# Design review: a minibinder for an HTH marR-type domain-containing protein

The target is an HTH marR-type domain-containing protein.

Target sequence: MTPTEGPSPERSDTGHGPQPAAEARAAGEAGATGAATEGSDPGGGRRDDTVAAVVRQWQTVRPGLDTGPMEIIGRINRCAALLQQAEDAPLRRAGLSRPEFDLLGALRRTGHELTPGELARETFSSGAAVTKRLKQLTERGLVERRGDTRDRRVVHLRLTDAGRDLVDGILPVQLAYETTVLSGLDGSEQGELASLLGELLSQLEGRLGVPRT

Starting binder sequence: SQLEKWKAKLKELSEELLDLLEDPDADEDDIDDAMDELAQYLWDVWENVDDDEEEFIEEAFNLFEFIQNIKSEAEYDELIKRLKSFIKYLENN

Modelled complex:
Amino acid sequence: MTPTEGPSPERSDTGHGPQPAAEARAAGEAGATGAATEGSDPGGGRRDDTVAAVVRQWQTVRPGLDTGPMEIIGRINRCAALLQQAEDAPLRRAGLSRPEFDLLGALRRTGHELTPGELARETFSSGAAVTKRLKQLTERGLVERRGDTRDRRVVHLRLTDAGRDLVDGILPVQLAYETTVLSGLDGSEQGELASLLGELLSQLEGRLGVPRT
Amino acid sequence: SQLEKWKAKLKELSEELLDLLEDPDADEDDIDDAMDELAQYLWDVWENVDDDEEEFIEEAFNLFEFIQNIKSEAEYDELIKRLKSFIKYLENN
Repeated sequence: MTPTEGPSPERSDTGHGPQPAAEARAAGEAGATGAATEGSDPGGGRRDDTVAAVVRQWQTVRPGLDTGPMEIIGRINRCAALLQQAEDAPLRRAGLSRPEFDLLGALRRTGHELTPGELARETFSSGAAVTKRLKQLTERGLVERRGDTRDRRVVHLRLTDAGRDLVDGILPVQLAYETTVLSGLDGSEQGELASLLGELLSQLEGRLGVPRT
Repeated sequence: SQLEKWKAKLKELSEELLDLLEDPDADEDDIDDAMDELAQYLWDVWENVDDDEEEFIEEAFNLFEFIQNIKSEAEYDELIKRLKSFIKYLENN
């Protein structure tokens, strides 16, 4: 598995501003009571999810507005928010924030010691953010610092055994959950989705200048 | 305050390194020692500074990372520029 980490899920504005989720939750409660048993075959080309409801609302208020992009981008954002909510629970049980887990994951997947600058790049983090997280993880005994014997100006960071064991305990649980989430799509559909999202991500990283690592 | 003491020492060490880099007769071992001393002090401050000092931490982090990655004299012109910027930052903050 390549360490292809695009923008962190933390960049998806968790808990800020109006989201379709709040509007959809209210609409979803009404829709859920009737949608599954309408009795007629309403045409399978229309999806009745929270994004579809938002699109319909905008088309009613602004009939000439091209809402096509909402159908794609709205669903990407909504899926990311829901997955993050679900995956945060195992992290909270372990006493970790998502950014702390991402930092541990970077050390685990690279397989060697990293400098703080390398770690910032691997996690798409500022120096201040990396510094704060390193202090917290070091205090918990999950990461340790080691001075370079040849170059006193170089500092290396590595997982402790406890840090390695914590990542190795959490990651399979997350992947098992993600497998279950994707099970509604067959293997061909999952492959196509991965390909299309990969193409979109590549275009966004090139156009926006977002560093991959 | 402790932060002011750290900033004053960082300025002193940065100025010492800058003076050596701008001296055409400077001994390369003296330059290396000054870089080592500044980097080690940056690390010590970094470990102990209050997380709320985000701008200061970012400035120190960027200088530390640049110094850590120097491989040859080819980077000295850029190091001079960064030291001057850092010293100016410390004087104004």

All structures here are computed, and every verdict on binding comes from a predicted score for the interface, not from a measurement.

## D36A

Asp36, on the binder's second helix, rests against the target's Arg152, close to the negative charge of target Asp151.

Predicted affinity increases with alanine, and this candidate becomes the baseline. Ala36 still touches Arg152, binder Met35 gains contact with target Arg153, and binder Trp46 loses a backbone hydrogen bond to target Lys135. Relief of charge repulsion is the likely benefit.

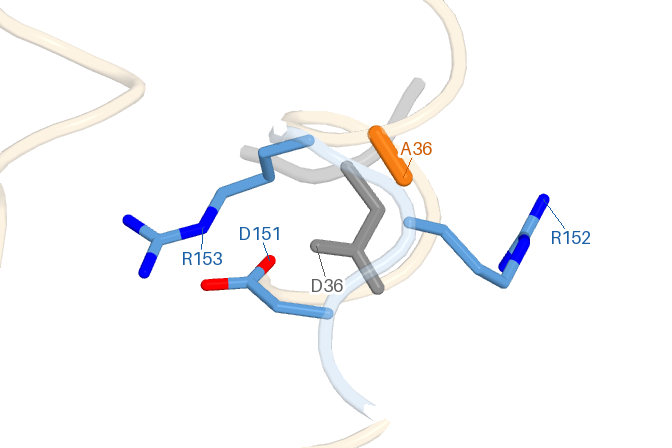
D36A, with the old side chain in gray, the new one in orange, and target Asp151, Arg152 and Arg153 in blue. The close-ups each come from a single predicted structure, whose polar contacts are dashed; a bond that most other predictions lack is treated as absent in the text.

## A39S and E65D

Binder Ala39, on helix 2, lies against target Arg153, while Glu65, on helix 3, forms a salt bridge with target Arg121.

The pair is far superior by the score, and both substitutions are carried forward. Ser39 keeps its packing and adds a hydrogen bond to the Arg153 backbone, Asp65 preserves the salt bridge, and binder Glu58 now touches target Ser126. The added hydrogen bond or the shorter acid could explain the gain, but neither substitution is tested alone.

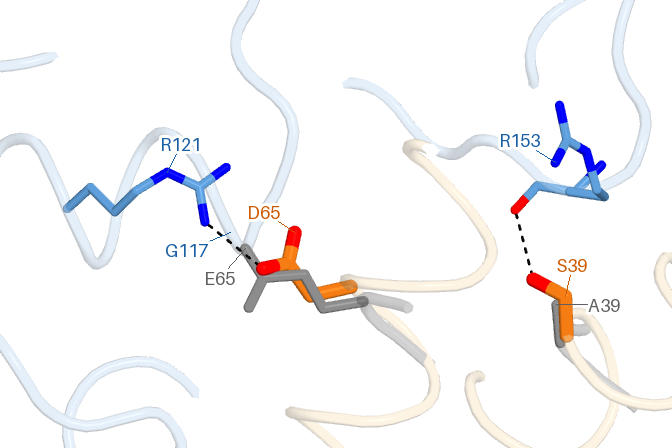
A39S and E65D, with target Gly117, Arg121 and Arg153.

## M35W and E58M

On binder helix 2, Met35 contacts target Arg153. On helix 3, Glu58 touches target Ser126 and hydrogen-bonds to the backbone of Gly127 and Ala128.

Predicted affinity is far lower, so the baseline stands. The complex cannot be modelled reliably, leaving no new contacts to interpret. Tryptophan may crowd Arg153, and methionine cannot reproduce the carboxylate's hydrogen bonds; either could be responsible.

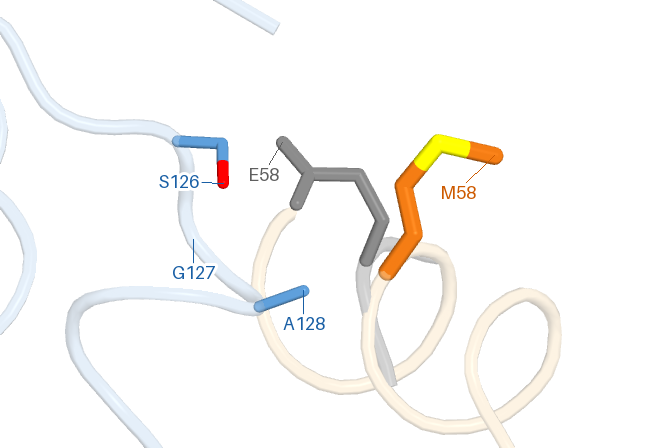
E58M beside target Ser126, Gly127 and Ala128.

## N48L and I70V

Binder Asn48, on helix 2, only grazes target Lys135. Loop residue Ile70 hydrogen-bonds through its backbone to target Arg153.

Predicted affinity is essentially unchanged, and neither substitution is kept. Leu48 remains peripheral, and Val70 makes the same bond, as expected of a main-chain interaction.

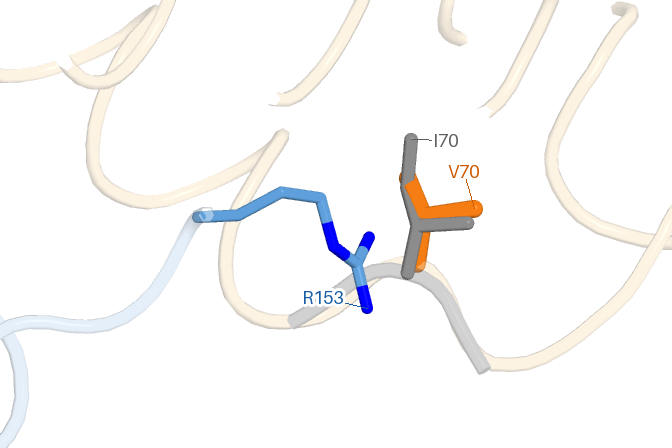
I70V beside target Arg153.

## W43Y

Trp43, on binder helix 2, sits against target Pro116, Arg145 and Val155.

The tyrosine candidate is level with the baseline by the score, so Trp43 stays. Tyr43 covers the same three residues, while binder Gln40 and Asp44 gain polar contacts with Arg145. Either aromatic side chain appears adequate for this patch.

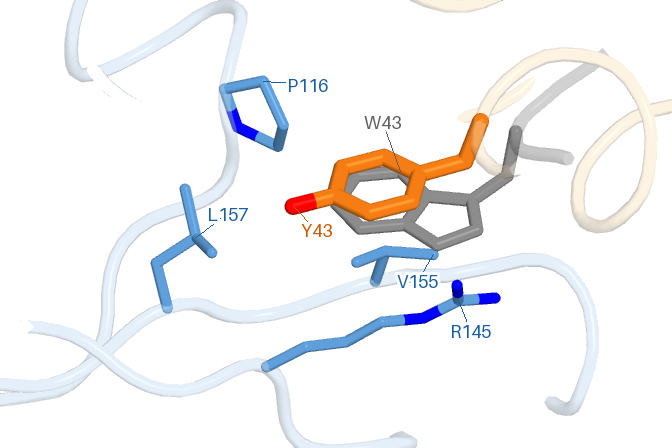
W43Y among target Pro116, Arg145, Val155 and Leu157.

## D51W and I57T

Asp51, in a binder loop, touches target Lys132 and forms a salt bridge with Lys135. Binder Ile57, on helix 3, meets target Ala128 and Thr131.

Predicted affinity decreases, and the pair is dropped. Trp51 finds no lasting contact, while Thr57 retains both neighbours. The cost may come from losing the lysine contacts, from placing a smaller, more polar residue at 57, or from both.

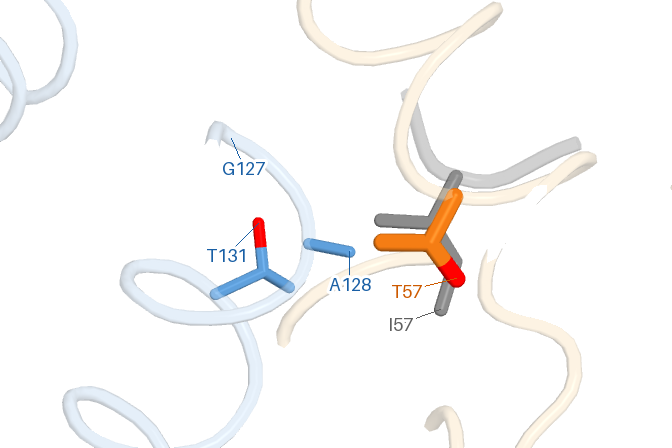
I57T with target Gly127, Ala128 and Thr131.

## I67Q

Ile67, on binder helix 3, engages target Arg153 through both packing and a backbone hydrogen bond.

Glutamine makes little difference to predicted affinity and is not adopted. Its backbone bond survives, but the packing disappears, as does the hydrogen bond from binder Ser39 to Arg153. This cautions against crediting that serine bond alone for the earlier gain.

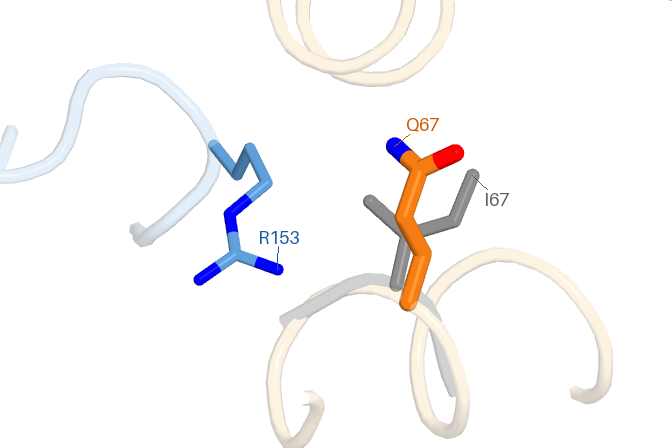
I67Q next to target Arg153.

## W46L

Trp46, late in binder helix 2, leans on target Pro116 and Thr131.

With leucine, predicted affinity is higher, making this the new baseline. Leu46 touches only Thr131, but other binder residues gain contacts: Trp43 with target Leu134, Ala36 with target Arg153, and Gln40 through a hydrogen bond with target Arg145. Removing the bulky indole may let helix 2 settle more closely, although binder Glu54 and Glu58 lose some packing.

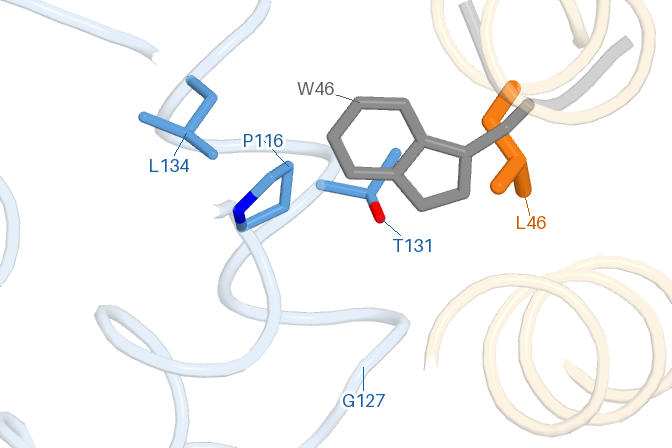
W46L with target Pro116, Gly127, Thr131 and Leu134.

## F61S

Phe61, on binder helix 3, nestles against target Pro116, Gly117, Gly127 and Val130.

This candidate is far inferior by the score and is set aside. Ser61 instead touches target Ala128 and hydrogen-bonds to Thr131, while binder Ile57 and Glu58 lose contacts. A small hydroxyl group probably cannot replace a ring covering this largely nonpolar surface.

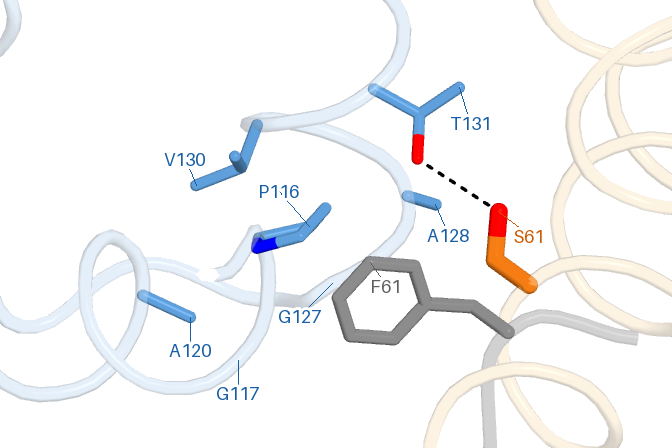
F61S amid target Pro116, Gly117, Gly127, Ala128, Val130 and Thr131.

## I70V

The valine substitution now appears alone, in the binder loop where the Ile70 backbone bonds to target Arg153.

Predicted affinity holds steady, and the baseline keeps isoleucine. Val70 retains the hydrogen bond, again suggesting that the main chain does the work here.

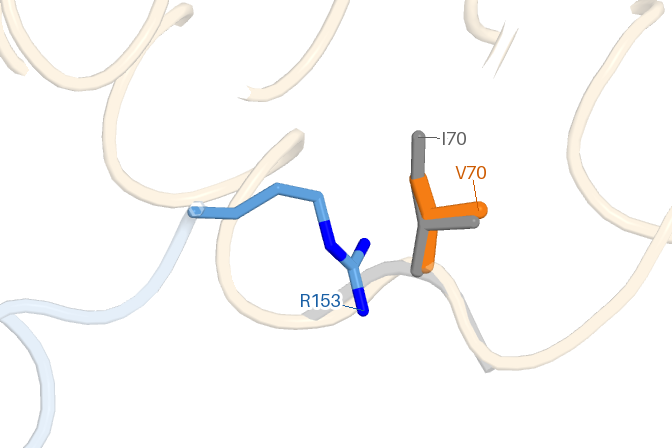
I70V with target Arg153.

## D32E and F61R

Binder Asp32, on helix 2, has no consistent contact with the target. Binder Phe61 covers target Pro116, Gly117, Gly127 and Val130.

Predicted affinity decreases sharply, and both substitutions are discarded. Glu32 remains unengaged. Arg61 touches Gly127 and hydrogen-bonds to its backbone and to target Thr131, but gives up the ring's other partners. Binder Val49 and Asp51 also release target Lys135. Given F61S, loss of the phenyl ring is the likelier cause.

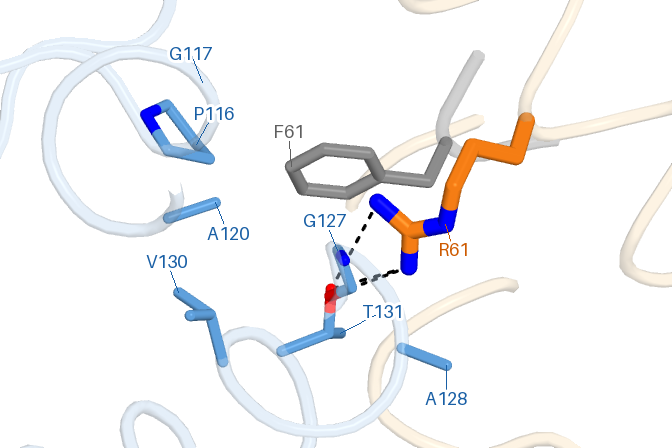
F61R amid target Pro116, Gly117, Gly127, Val130 and Thr131.

## N69D

Asn69, on binder helix 3, makes only glancing contact with target Arg121.

The score scarcely separates this candidate from the baseline, which is retained. Asp69 forms a salt bridge with Arg121, perhaps adding little because binder Asp65 already pairs with that arginine.

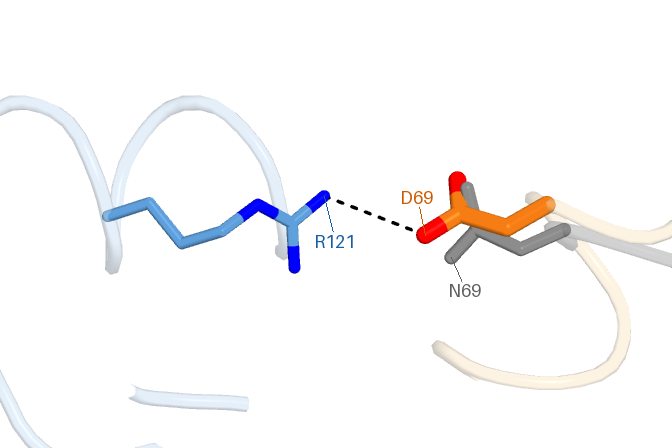
N69D near target Arg121.

## D51S

In the binder loop, Asp51 lies against target Lys132 and pairs with the charge of Lys135.

Serine leaves predicted affinity about where it was and is not carried forward. Ser51 keeps the Lys132 contact without the salt bridge. That bridge therefore looks dispensable, and the decrease with D51W and I57T more plausibly reflects the tryptophan itself or the change at 57.

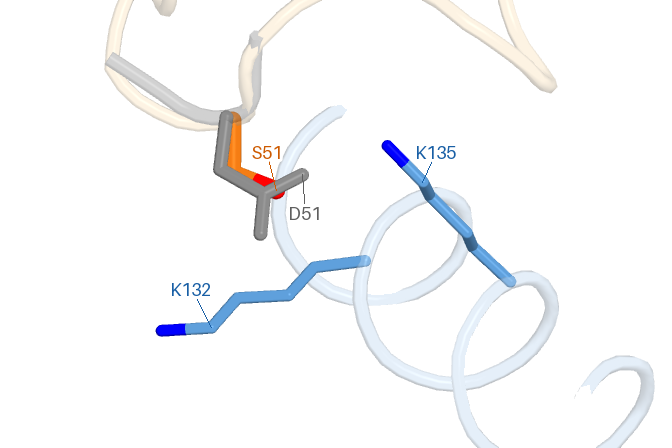
D51S with target Lys132 and Lys135.

## D44E

In the current baseline, Asp44 on helix 2 forms a salt bridge with target Arg145.

Predicted affinity is similar with glutamate, so Asp44 remains. Glu44 makes no stable target contact. Binder Gln40 and Glu47 also engage Arg145 in the baseline, which may make this bridge redundant.

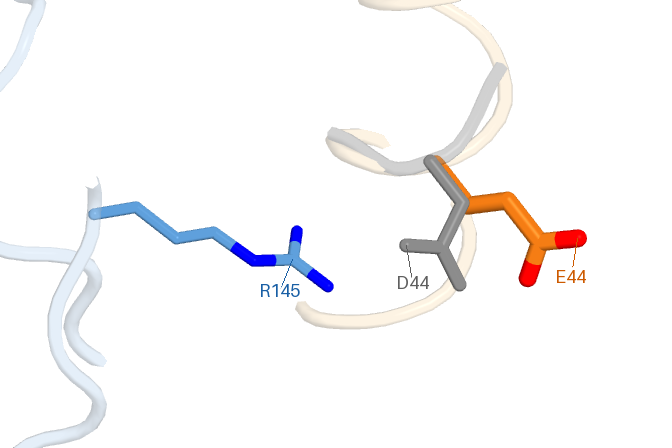
D44E near target Arg145.

## L46F

Binder Leu46 has a single packing partner, target Thr131.

The two designs are comparable by the score, and leucine stays. Phe46 also meets Thr131, although binder Trp43 loses target Leu134, and binder Asp44 and Glu47 lose their bridges to target Arg145. Since a phenyl ring is tolerated, tryptophan's drawback is probably its size or shape.

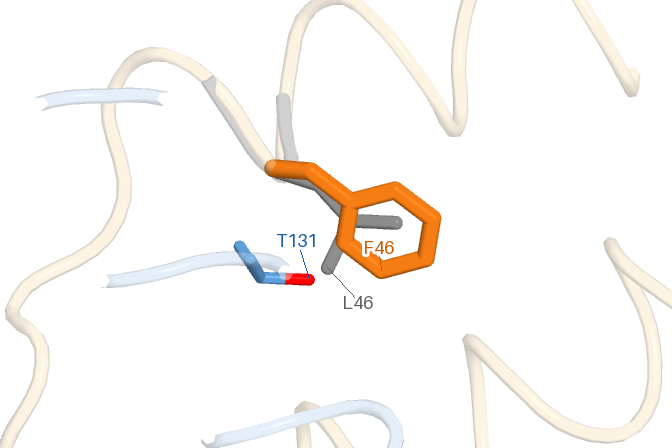
L46F beside target Thr131.

## E58D

Binder Glu58 now hydrogen-bonds to target Ser126 and the Ala128 backbone, and rests against Gly127 and Ala128.

Shortening the acid has no clear effect on predicted affinity, and Glu58 is kept. Asp58 holds only the bond to the Ala128 backbone. That may suffice, since a carboxylate suits the exposed amide groups at the start of a target helix.

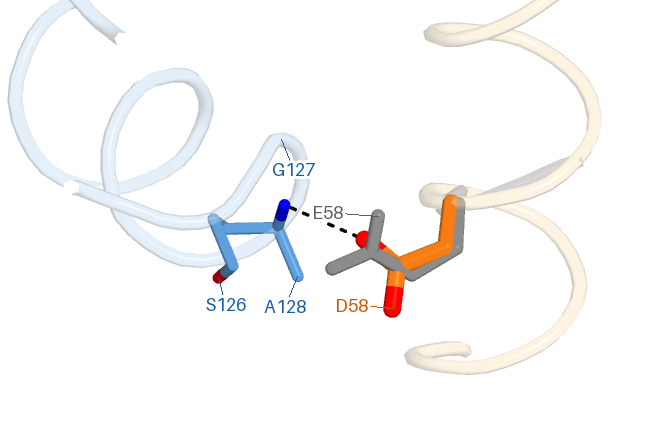
E58D with target Ser126, Gly127 and Ala128.

## L46I and F64V

Binder Leu46 contacts target Thr131, while Phe64, on helix 3, lies across target Pro116 and Val155.

Predicted affinity barely moves, and the baseline is unchanged. Ile46 keeps Thr131 and adds a backbone hydrogen bond to target Lys135, as does binder Glu47. Val64 has no persistent partner, and the contacts that binder Ala36, Gln40 and Trp43 gained with W46L disappear. Gains and losses may cancel, but the pairing hides each substitution's own effect.

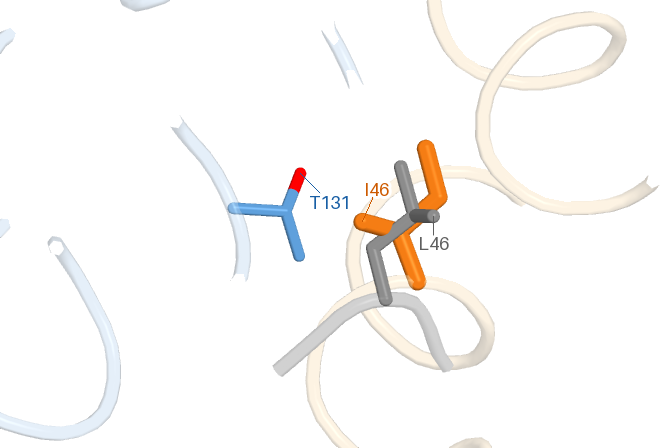
L46I beside target Thr131.

## The resulting design: D36A, A39S, W46L and E65D

The best design overall is the W46L candidate, which also carries D36A, A39S and E65D. Its predicted affinity is far higher than that of the starting binder, and its interface is modelled with confidence.

Final binder sequence: SQLEKWKAKLKELSEELLDLLEDPDADEDDIDDAMAELSQYLWDVLENVDDDEEEFIEEAFNLFDFIQNIKSEAEYDELIKRLKSFIKYLENN

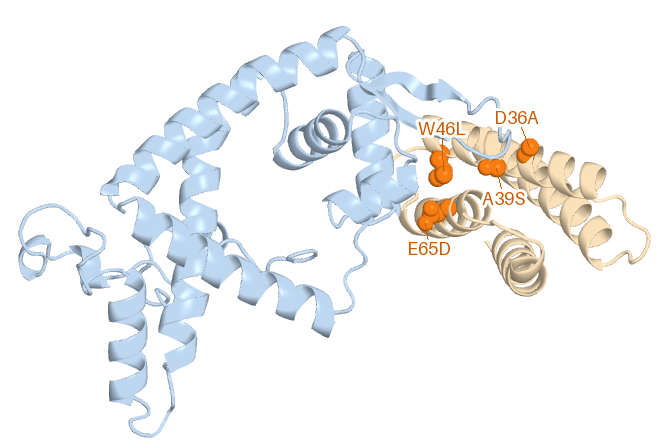
The whole final complex, with the target in pale blue, the binder in pale orange, and side chains that differ from the start as orange spheres.

## What this target wants from a binder

The predictions favor a nonpolar centre built from binder helices 2 and 3. The clearest requirement is Phe61, whose ring covers the surface around target Pro116, Gly127 and Val130. Binder position 43 accepts tryptophan or tyrosine, and position 46 suits a moderately sized hydrophobic residue such as leucine or phenylalanine. Isoleucine is the safer choice at 57, although that evidence comes from a paired substitution.

Around this centre, they favor a small uncharged residue at binder position 36, near target Asp151, and the combination of Ser39 and Asp65, facing target Arg153 and Arg121 respectively. Either acid serves at binder position 58, against the target backbone. Binder positions 67 and 70 keep their main-chain bonds to Arg153 with the replacements tried, and individual salt bridges from 44, 51 or 69 matter little to predicted affinity.

The predictions disfavor serine or arginine at 61, aspartate at 36 and tryptophan at 46, along with the pairings of M35W with E58M and D51W with I57T.